# Reading an Antibody Interface: Swaps Against a Thioredoxin-like Protein

The target is a thioredoxin-like protein from the bacterium Serpentinicella, and the sequence shown may be one domain of it. The binder is an antibody Fv, a heavy-chain variable domain (HC) paired with a light-chain variable domain (LC). Every structure and every binding outcome here was computed from modelled complexes of the two partners, and none was measured.

Target sequence: MNIKIFEVVCCKGGKLENILIRALEELQIKVDFEVINDIQSILNEGILSPPTLKINNKIYISGRLPSVEQVKEAILKAKEEI

Starting design: VH: EVQLQQSGPELVQPGASVKISCKTSGYNFKYSIIHWVKQSHGKSLEWIGGILARNGEASYKQSFKDKATLTVDKSSSTAYMELNSLTSEDSAVYYCATVAGGYWGQGTLVTVSA VL: DILLTQSPAILSVSPGERVSFSCRASQSVDNFLHWFQQRINGSPRLLIEYATTLISGIPSRFSGSGSGTDFTLTINSVESEDIADYYCQQTDSDPYTFGSGTKLEIK

Predicted starting complex, target first:
């Protein structure tokens, strides 16, 4: 499972990062994730609407901060599609 | 289960420094954010700052920028807070906590003797 | 800095009563508002995250409501184990801030 989050924030942990960590804690999943917060890198990956959650190259959440439950649902859905 | 175990109480003299540890277990430390909170006797909670375990970058409340230094040691899954130039106003219980305060350490009492 | 004003400072109620805790923010914090319980000699314990989400393991008599600037923590039917201080915290903007707290007493 390859999790990427895209958000334009300073280096101190963004709101989407905090929400993702809470979701992973509740699911008791130990999975790595990448934080992409450089504007050029965000554009190079074709992300037009941060904040964005991408799992296994599929966008699950875009342009709005999700709830912890919405992130949990996205992770579980991505897990089923393997 | 997730646990945050803090170092024990400190009795120190004015002008000294203290370094409080916060050892985490049952937690994916390298992707965590550790926050530090001060609680003076009879007073509310005050956020000191937070540190990203993944890269060691810290942010501080302005009033603590010259008082506190946050660090992490990923190999031991431990966060640290150093308080310098202690005065009686620094006497408090200090907590470490995870993202949004989901898990808290037991607190470390720091007493600065007159 | 975002000021969180909790009122009243002390709530004194009988067992089984419904009680509400108020937290008002000096500017909008959207839903980035969390509620904590602190019993005497204890560490803070997260009850509600993101204004309304009940934390797993917290009794269902606790609930949170509100958004923006006005937030409420409610205990549907107070029990003796609920004697504690209650704090709100915002995480919308740096620095994170806490309210001054409301002490719950049981008659």
């Amino acid at each position: 499972m390859n999790i990427k989050i895209f958000e334009v924030v300073c280096c101190k942990g963004g709101k989407l990062e905090n929400i993702l960590i809470r979701a992973l804690e509740e699911l008791q999943i130990k999975v790595d994730f990448e934080v992409i917060n450089d504007i050029q890198s965000i554009l190079n990956e074709g992300i037009l609407s941060p904040p964005t959650l991408k799992i296994n190259n599929k966008i699950y959440i875009s342009g709005r901060l999700p709830s912890v439950e919405q992130v949990k649902e996205a992770i579980l859905k991505a897990k089923e599609e393997i | 289960e997730v646990q945050l175990q803090q170092s024990g109480p400190e009795l120190v003299q004015p002008g000294a420094s203290v370094k409080i540890s916060c050892k985490t277990s049952g937690y994916n430390f390298k992707y965590s954010i550790i926050h530090w909170v001060k609680q003076s006797h009879g007073k509310s909670l005050e956020w000191i700052g937070g540190i990203l375990a993944r890269n060691g970058e810290a942010s501080y409340k302005q009033s603590f920028k010259d008082k506190a230094t946050l660090t992490v040691d990923k190999s031991s899954s431990t966060a640290y807070m150093e308080l310098n130039s202690l005065t009686s106003e620094d006497s408090a219980v200090y907590y470490c906590a995870t993202v949004a305060g989901g898990y808290w350490g037991q607190g470390t009492l720091v007493t600065v003797s007159a | 800095d975002i000021l969180l004003t909790q009122s009243p400072a002390i709530l004194s109620v009988s067992p089984g009563e419904r009680v509400s805790f108020s937290c008002r923010a000096s500017q909008s914090v959207d839903n980035f508002l969390h509620w904590f319980q602190q019993r005497i000699n204890g560490s803070p314990r997260l009850l509600i995250e993101y204004a309304t989400t009940l934390i797993s393991g917290i009794p269902s008599r606790f609930s949170g409501s509100g958004s923006g600037t006005d937030f409420t923590l409610t205990i549907n039917s107070v029990e003796s184990e609920d004697i504690a201080d209650y704090y709100c915290q915002q995480t919308d903007s740096d620095p994170y801030t806490f309210g001054s707290g409301t002490k719950l007493e049981i008659k």

Residues are numbered sequentially along each chain, not by an antibody scheme. The site on the target is mostly helical, with nearby loops, and its charges are mixed. K12, K15 and R22 are basic; E17, E25, E26 and D32 are acidic; I19, I21, F33, V35, L65 and V68 offer greasy surface between them. In the starting model, HC covered E17, E25 and D32, while LC sat over K15, I19, L65 and V68 and reached R22 through E49. Each round below applied one or two swaps to the incumbent, the best design so far, which at first was the starting design.

Round 1. The swaps were LC Y50A and LC Y96R. In CDR-L2, Y50 lay against the target's I19 and V68; in CDR-L3, Y96 only grazed N18. Predicted affinity was far lower, and the incumbent stayed. The model gave no reliable placement for the variant, so its new contacts are unknown. A likely factor is that alanine is too small to cover the greasy patch that tyrosine had filled, though Y96R may have contributed.

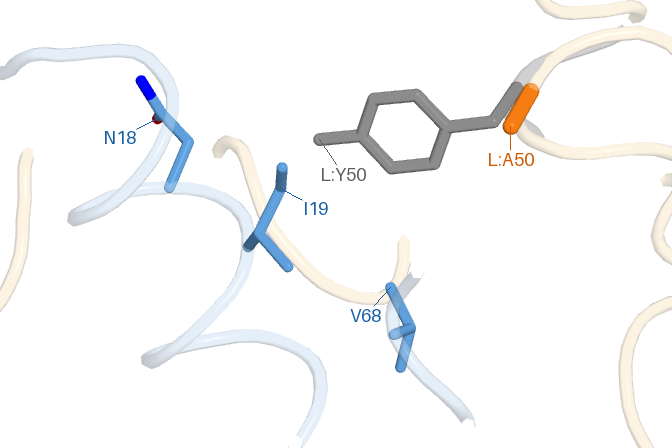
LC Y50A laid onto the earlier design's pose, with the old side chain in gray, the new one in orange and the target's N18, I19 and V68 in blue. These views use one predicted model apiece and draw its polar contacts as dashes; the discussion ignores those that don't recur across predictions.

Round 2. LC Y50 changed again, this time to glycine (Y50G), together with HC Y103F. The HC tyrosine, in CDR-H3, packed against the target's E25. By the model, this pair was much less likely to bind than the incumbent, which was kept. Again no trustworthy pose emerged. Glycine has no side chain to cover I19 and V68, which may explain much of the drop, but the part played by Y103F cannot be separated.

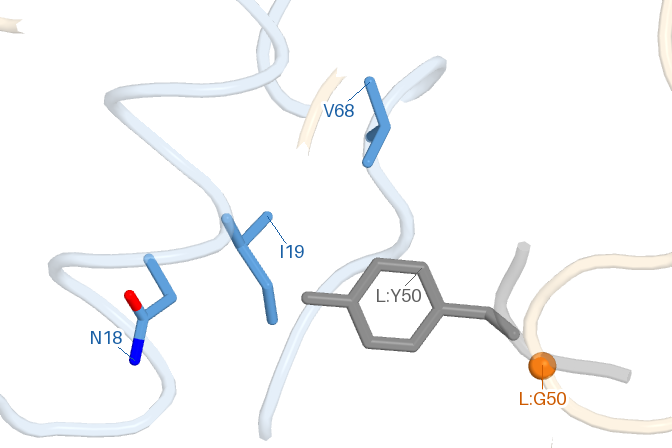
LC Y50G, with the target's N18, I19 and V68.

Round 3. The swaps were LC F32L and LC D94Y. F32, in CDR-L1, rested on the target's K15 and L65, and D94, in CDR-L3, made slight contact with K12. The variant scored far below the incumbent and was set aside. Its pose was too uncertain to read. Leucine lacks the flat aromatic ring that phenylalanine had laid on K15 and L65, a plausible cost, but the loss of an acid near K12 could matter too.

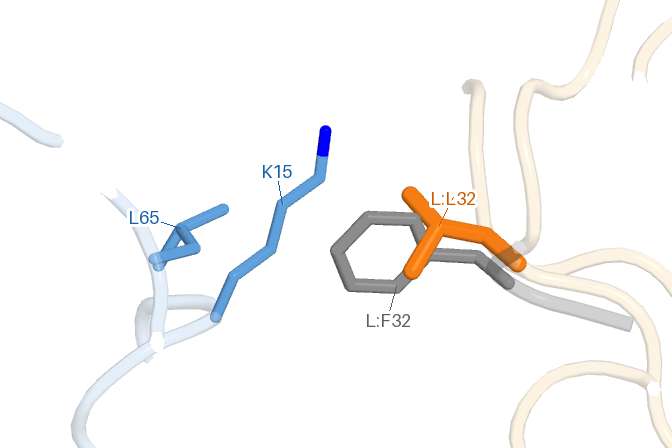
LC F32L laid onto the earlier design's pose, with the target's K15 and L65.

Round 4. A single swap, HC R54W, replaced a CDR-H2 arginine that formed a salt bridge with the target's E17 and packed on V35. Predicted affinity fell a long way, and the incumbent held. The model did not settle on a dependable pose. Because this swap stood alone, the drop belongs to it; the probable reason is that tryptophan carries no positive charge to pair with E17.

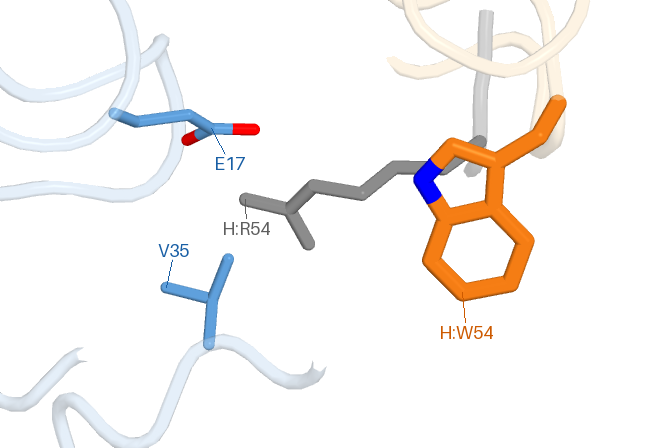
HC R54W laid onto the earlier design's pose, with the target's E17 and V35.

Round 5. Two CDR-H1 tyrosines changed, as HC Y27D and HC Y31L. Y27 hydrogen-bonded to and packed on the target's E25, while Y31 hydrogen-bonded to D32 and packed on D32 and F33. The double variant was far less likely to bind, by the model, and was not carried forward. No firm pose was available. Y27D would place an acid where the target already has one, so repulsion from E25 may have contributed; Y31L was not tested apart from it.

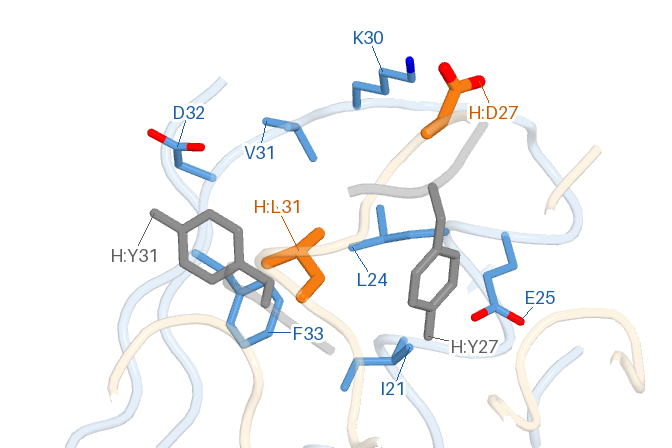
HC Y31L and HC Y27D laid onto the earlier design's pose, with the target's I21, L24, E25, K30, V31, D32 and F33.

Round 6. LC F32L returned with a different partner, HC S59D. In CDR-H2, S59 just brushed the target's K12, so an acid there had a possible basic partner; F32 still covered K15 and L65. The pair scored below the incumbent, a plain loss though not among the largest, and the incumbent stayed. The pose was again unclear, so whether D59 ever met K12 is unknown. The loss of the aromatic ring at LC 32 is a reasonable suspect.

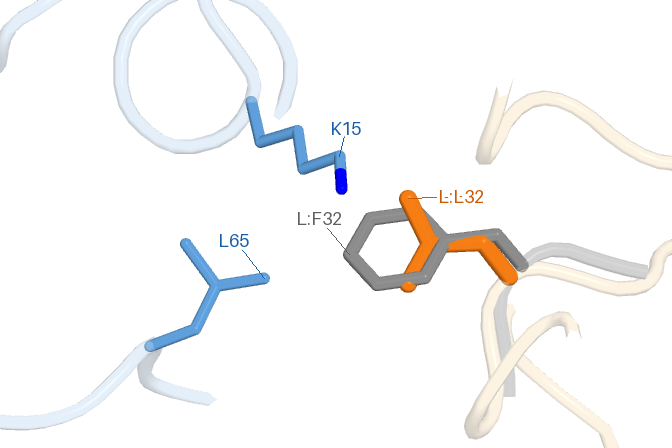
LC F32L, with the target's K15 and L65.

Round 7. The swaps were HC Y31N and LC E49I. Y31 hydrogen-bonded to the target's D32 and packed on D32 and F33. E49, a framework residue, formed a salt bridge with R22 despite having the like-charged E26 nearby. Predicted affinity was much lower, and the incumbent was retained. The model could not place the variant with confidence. Isoleucine cannot pair with R22 by charge, which probably hurt, but Y31N shares the result.

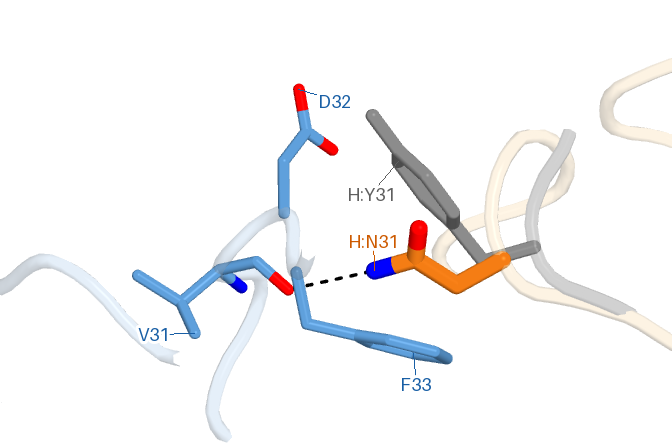
HC Y31N, with the target's V31, D32 and F33.

Round 8. LC E49 changed alone, to serine (E49S), so its salt bridge with the target's R22 was the contact at stake. The variant scored far below the incumbent, which remained in place. Its new contacts could not be read from the model. This time the loss can be assigned to position 49, and the likeliest cause is the missing negative charge opposite R22.

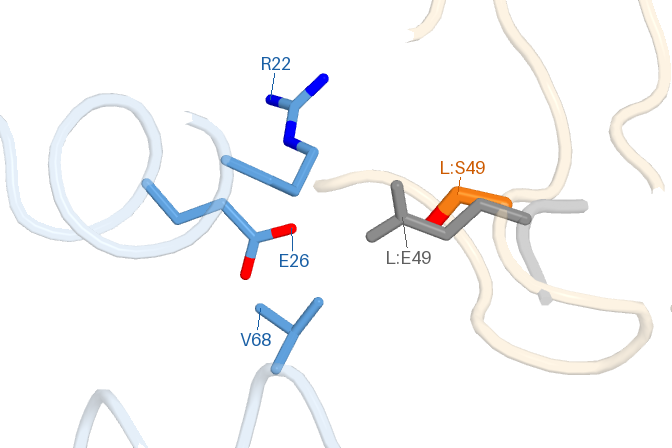
LC E49S, with the target's R22, E26 and V68.

Round 9. HC L52K was a single swap in CDR-H2, where L52 packed on the target's K12 and G13. Predicted affinity was higher, and the variant became the new incumbent. K52 formed a salt bridge with E17. Elsewhere, LC D94 came to pack on K12, while HC R54 lost its packing on V35. The gain probably reflects the new pairing of opposite charges.

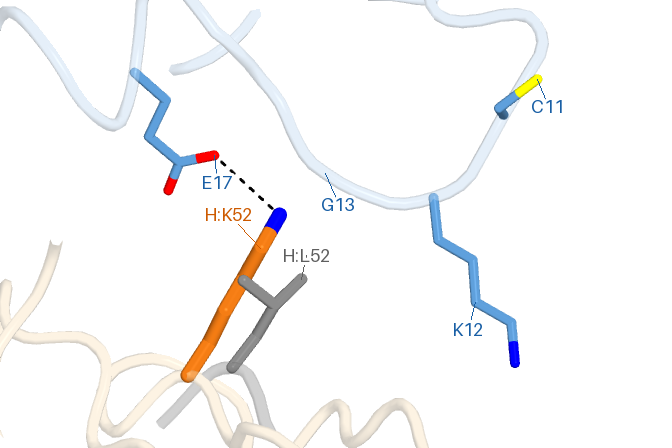
HC L52K, with the target's C11, K12, G13 and E17.

Round 10. HC G102E, in CDR-H3, was made on the K52 design. G102 had made only slight contact with the target's R22, which an acid might pair with, though E25 is also close. The variant was less likely to bind, by the model, and the K52 design stayed the incumbent. E102 did form a salt bridge with R22, but it also sat near E25, and HC Y31 gained packing on V31. Repulsion between the two acids may have outweighed the new pairing.

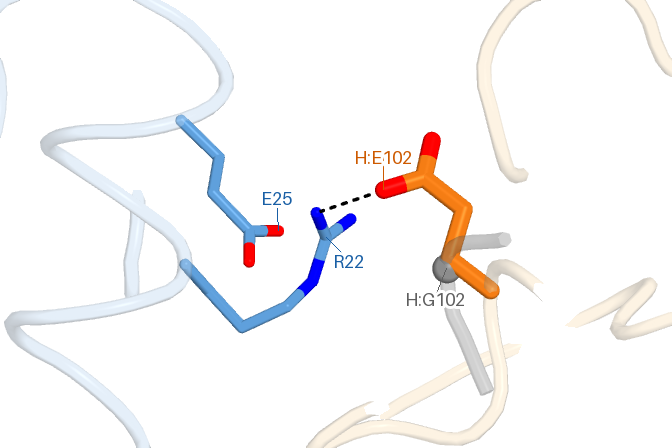
HC G102E, with the target's R22 and E25.

Round 11. HC S59H came with LC Y96R. S59 skimmed the target's K12, and Y96 made only a marginal contact with N18. The pair scored below the incumbent, which was kept. H59 had no lasting contact with the target, and R96 touched N18 as lightly as the tyrosine had. Such small changes do not explain the drop.

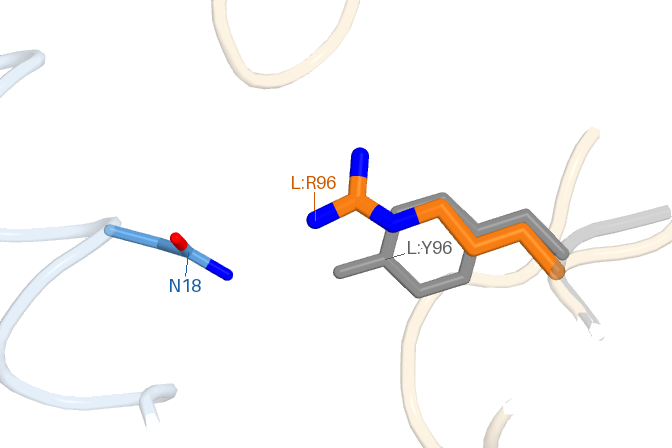
LC Y96R, with the target's N18.

Round 12. HC Y31Q and HC A100S were tried together. In the incumbent, Y31 packed on the target's D32 and F33, and A100, in CDR-H3, packed on R22. Predicted affinity rose, and both swaps were carried forward. Yet Q31 still packed on D32 and F33, and S100 still packed on R22. The contacts do not account for the gain, nor do they show which swap deserves the credit.

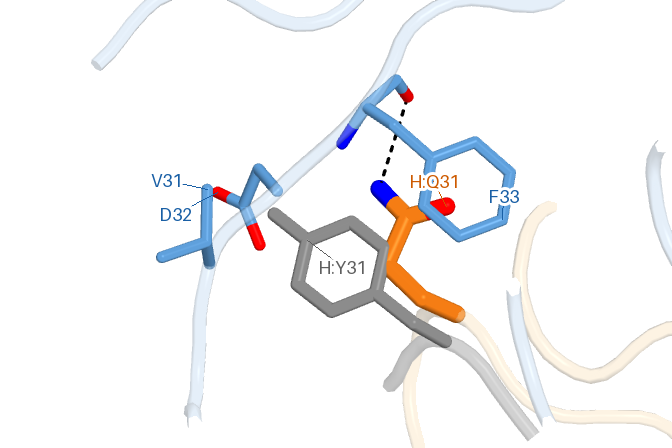
HC Y31Q, with the target's V31, D32 and F33.

Round 13. HC V99M lengthened a CDR-H3 side chain that packed on the target's N18 and I21. By the model, the variant was far less likely to bind, so the incumbent was unchanged. M99 held no stable contact. Other residues did gain: Q31 hydrogen-bonded to D32, R54 formed a salt bridge with E17 and S59 packed on K12, while HC N28 lost a hydrogen bond to D32. Perhaps the longer methionine did not fit where the compact valine had.

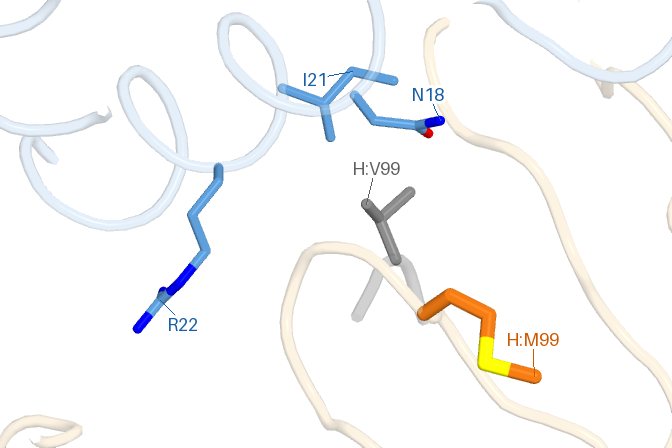
HC V99M, with the target's N18, I21 and R22.

Round 14. HC G102E was tried again, now on the design with Q31 and S100 and alongside LC T91V. G102 had no steady contact here, and T91, in CDR-L3, barely reached the target's K15. The variant scored above the incumbent and replaced it. E102 packed on R22 and formed a salt bridge with it, whereas V91 met K15 no more closely than threonine had. HC I33 gained packing on E17, S100 a hydrogen bond to E25, and LC E49 packing on R22; LC Y50 lost its packing on I19. The opposite charges at E102 and R22 may have helped, this time without E102 crowding E25, but T91V cannot be ruled out as a contributor.

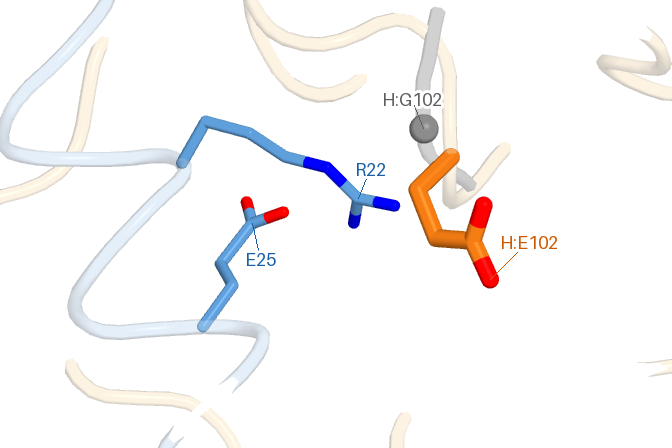
HC G102E, with the target's R22 and E25.

Round 15. HC S100E was a lone swap of a residue that packed on the target's R22 and hydrogen-bonded to E25. Predicted affinity was lower, and serine stayed. E100 still packed on R22 but lost the hydrogen bond to E25, and E102 now lay close to E25. HC V99 gained packing on R22, while three other contacts disappeared: I33 on E17, LC E49's packing on R22 and LC Y96's hydrogen bond to N18. Too much negative charge near E25 is the likely problem.

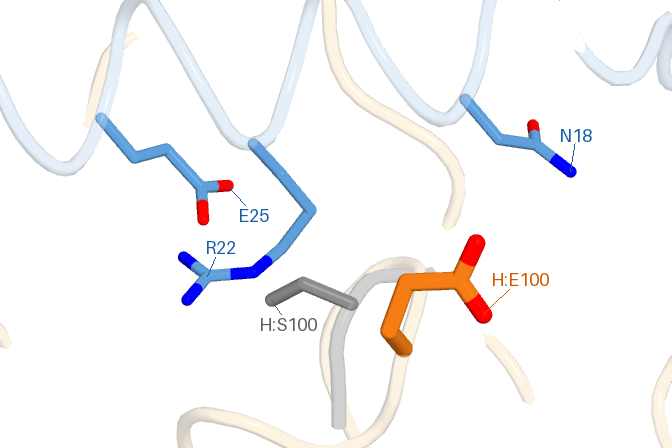
HC S100E, with the target's N18, R22 and E25.

Round 16. HC R54H and LC D92S changed two charged residues. R54 formed a salt bridge with the target's E17; D92, in CDR-L3, formed one with K15 and also hydrogen-bonded to it through its backbone. The double variant scored far below the incumbent, which stayed. H54 made no steady contact, and S92 hardly touched K15, although LC D94 gained packing on K12. Losing two salt bridges at once is a fitting explanation, but their shares cannot be divided.

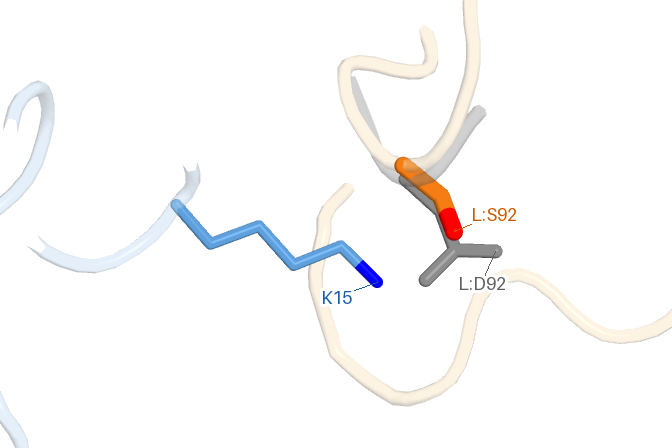
LC D92S, with the target's K15.

Round 17. The same positions changed as HC R54W and LC D92E, putting at stake the salt bridge to the target's E17 and the paired contacts with K15. Predicted affinity was far lower, and the incumbent was kept. E92 preserved both the salt bridge and the backbone hydrogen bond to K15, and packed on it as well. W54 packed on E17 but could not pair with it by charge, and HC N28 gained packing on the target's K30. The missing positive charge at HC 54 is the likelier cause, since D92E kept its contacts.

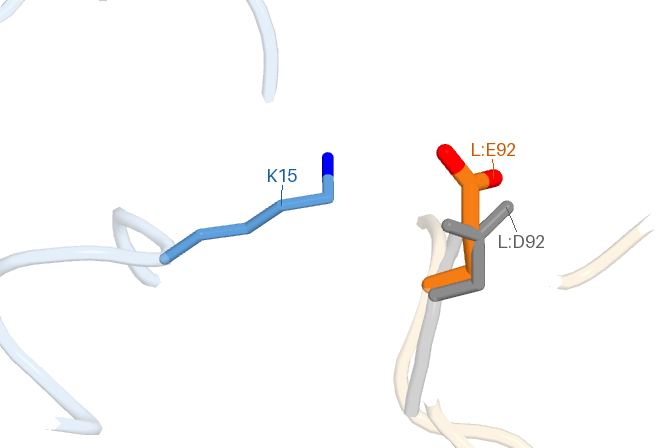
LC D92E, with the target's K15.

The overall best was therefore the design from round 14, carrying HC Y31Q, L52K, A100S and G102E with LC T91V. Its predicted affinity was far higher than that of the starting design.

Final design: VH: EVQLQQSGPELVQPGASVKISCKTSGYNFKQSIIHWVKQSHGKSLEWIGGIKARNGEASYKQSFKDKATLTVDKSSSTAYMELNSLTSEDSAVYYCATVSGEYWGQGTLVTVSA VL: DILLTQSPAILSVSPGERVSFSCRASQSVDNFLHWFQQRINGSPRLLIEYATTLISGIPSRFSGSGSGTDFTLTINSVESEDIADYYCQQVDSDPYTFGSGTKLEIK

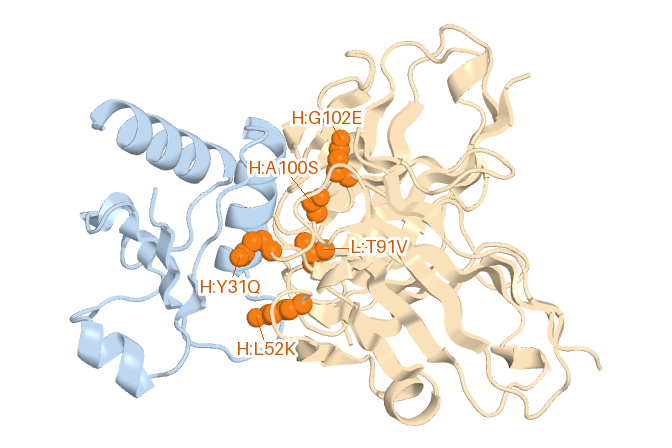
The whole final complex, with the target in pale blue, the binder in pale orange and the side chains that differ from the start as orange spheres.

What does this target want from a binder? Above all, the predictions favor charges that answer its own. Near E17 they favor positive side chains: HC K52 helped as a single swap, and HC R54 failed as tryptophan both alone and in a pair, and as histidine in a pair. Near R22 they favor an acid at LC 49, where serine alone was costly. HC E102 also pairs with R22, but its value seems to depend on its surroundings, since it lost in one design and won in a later one beside LC T91V. LC D92 pairs with K15 and looks worth keeping, though it was never tested alone.

Shape matters between the charges. The predictions favor a compact valine at HC 99, against N18 and I21, over methionine. They also lean toward aromatic side chains at LC 50 and LC 32, which cover V68 and the K15 and L65 surface; smaller replacements failed twice at each position, always with a second swap present. HC Y27 and Y103 sit on E25 and are best left alone for now, as each was changed only in company.

The main thing to avoid is extra negative charge around E25, where HC S100E lost ground. At HC 31, glutamine belonged to a winning pair while leucine and asparagine belonged to losing ones, so it is a reasonable choice but not a proven one. LC Y96R and changes at HC S59 appeared only in losing pairs, which is a mild reason to leave both positions as they are.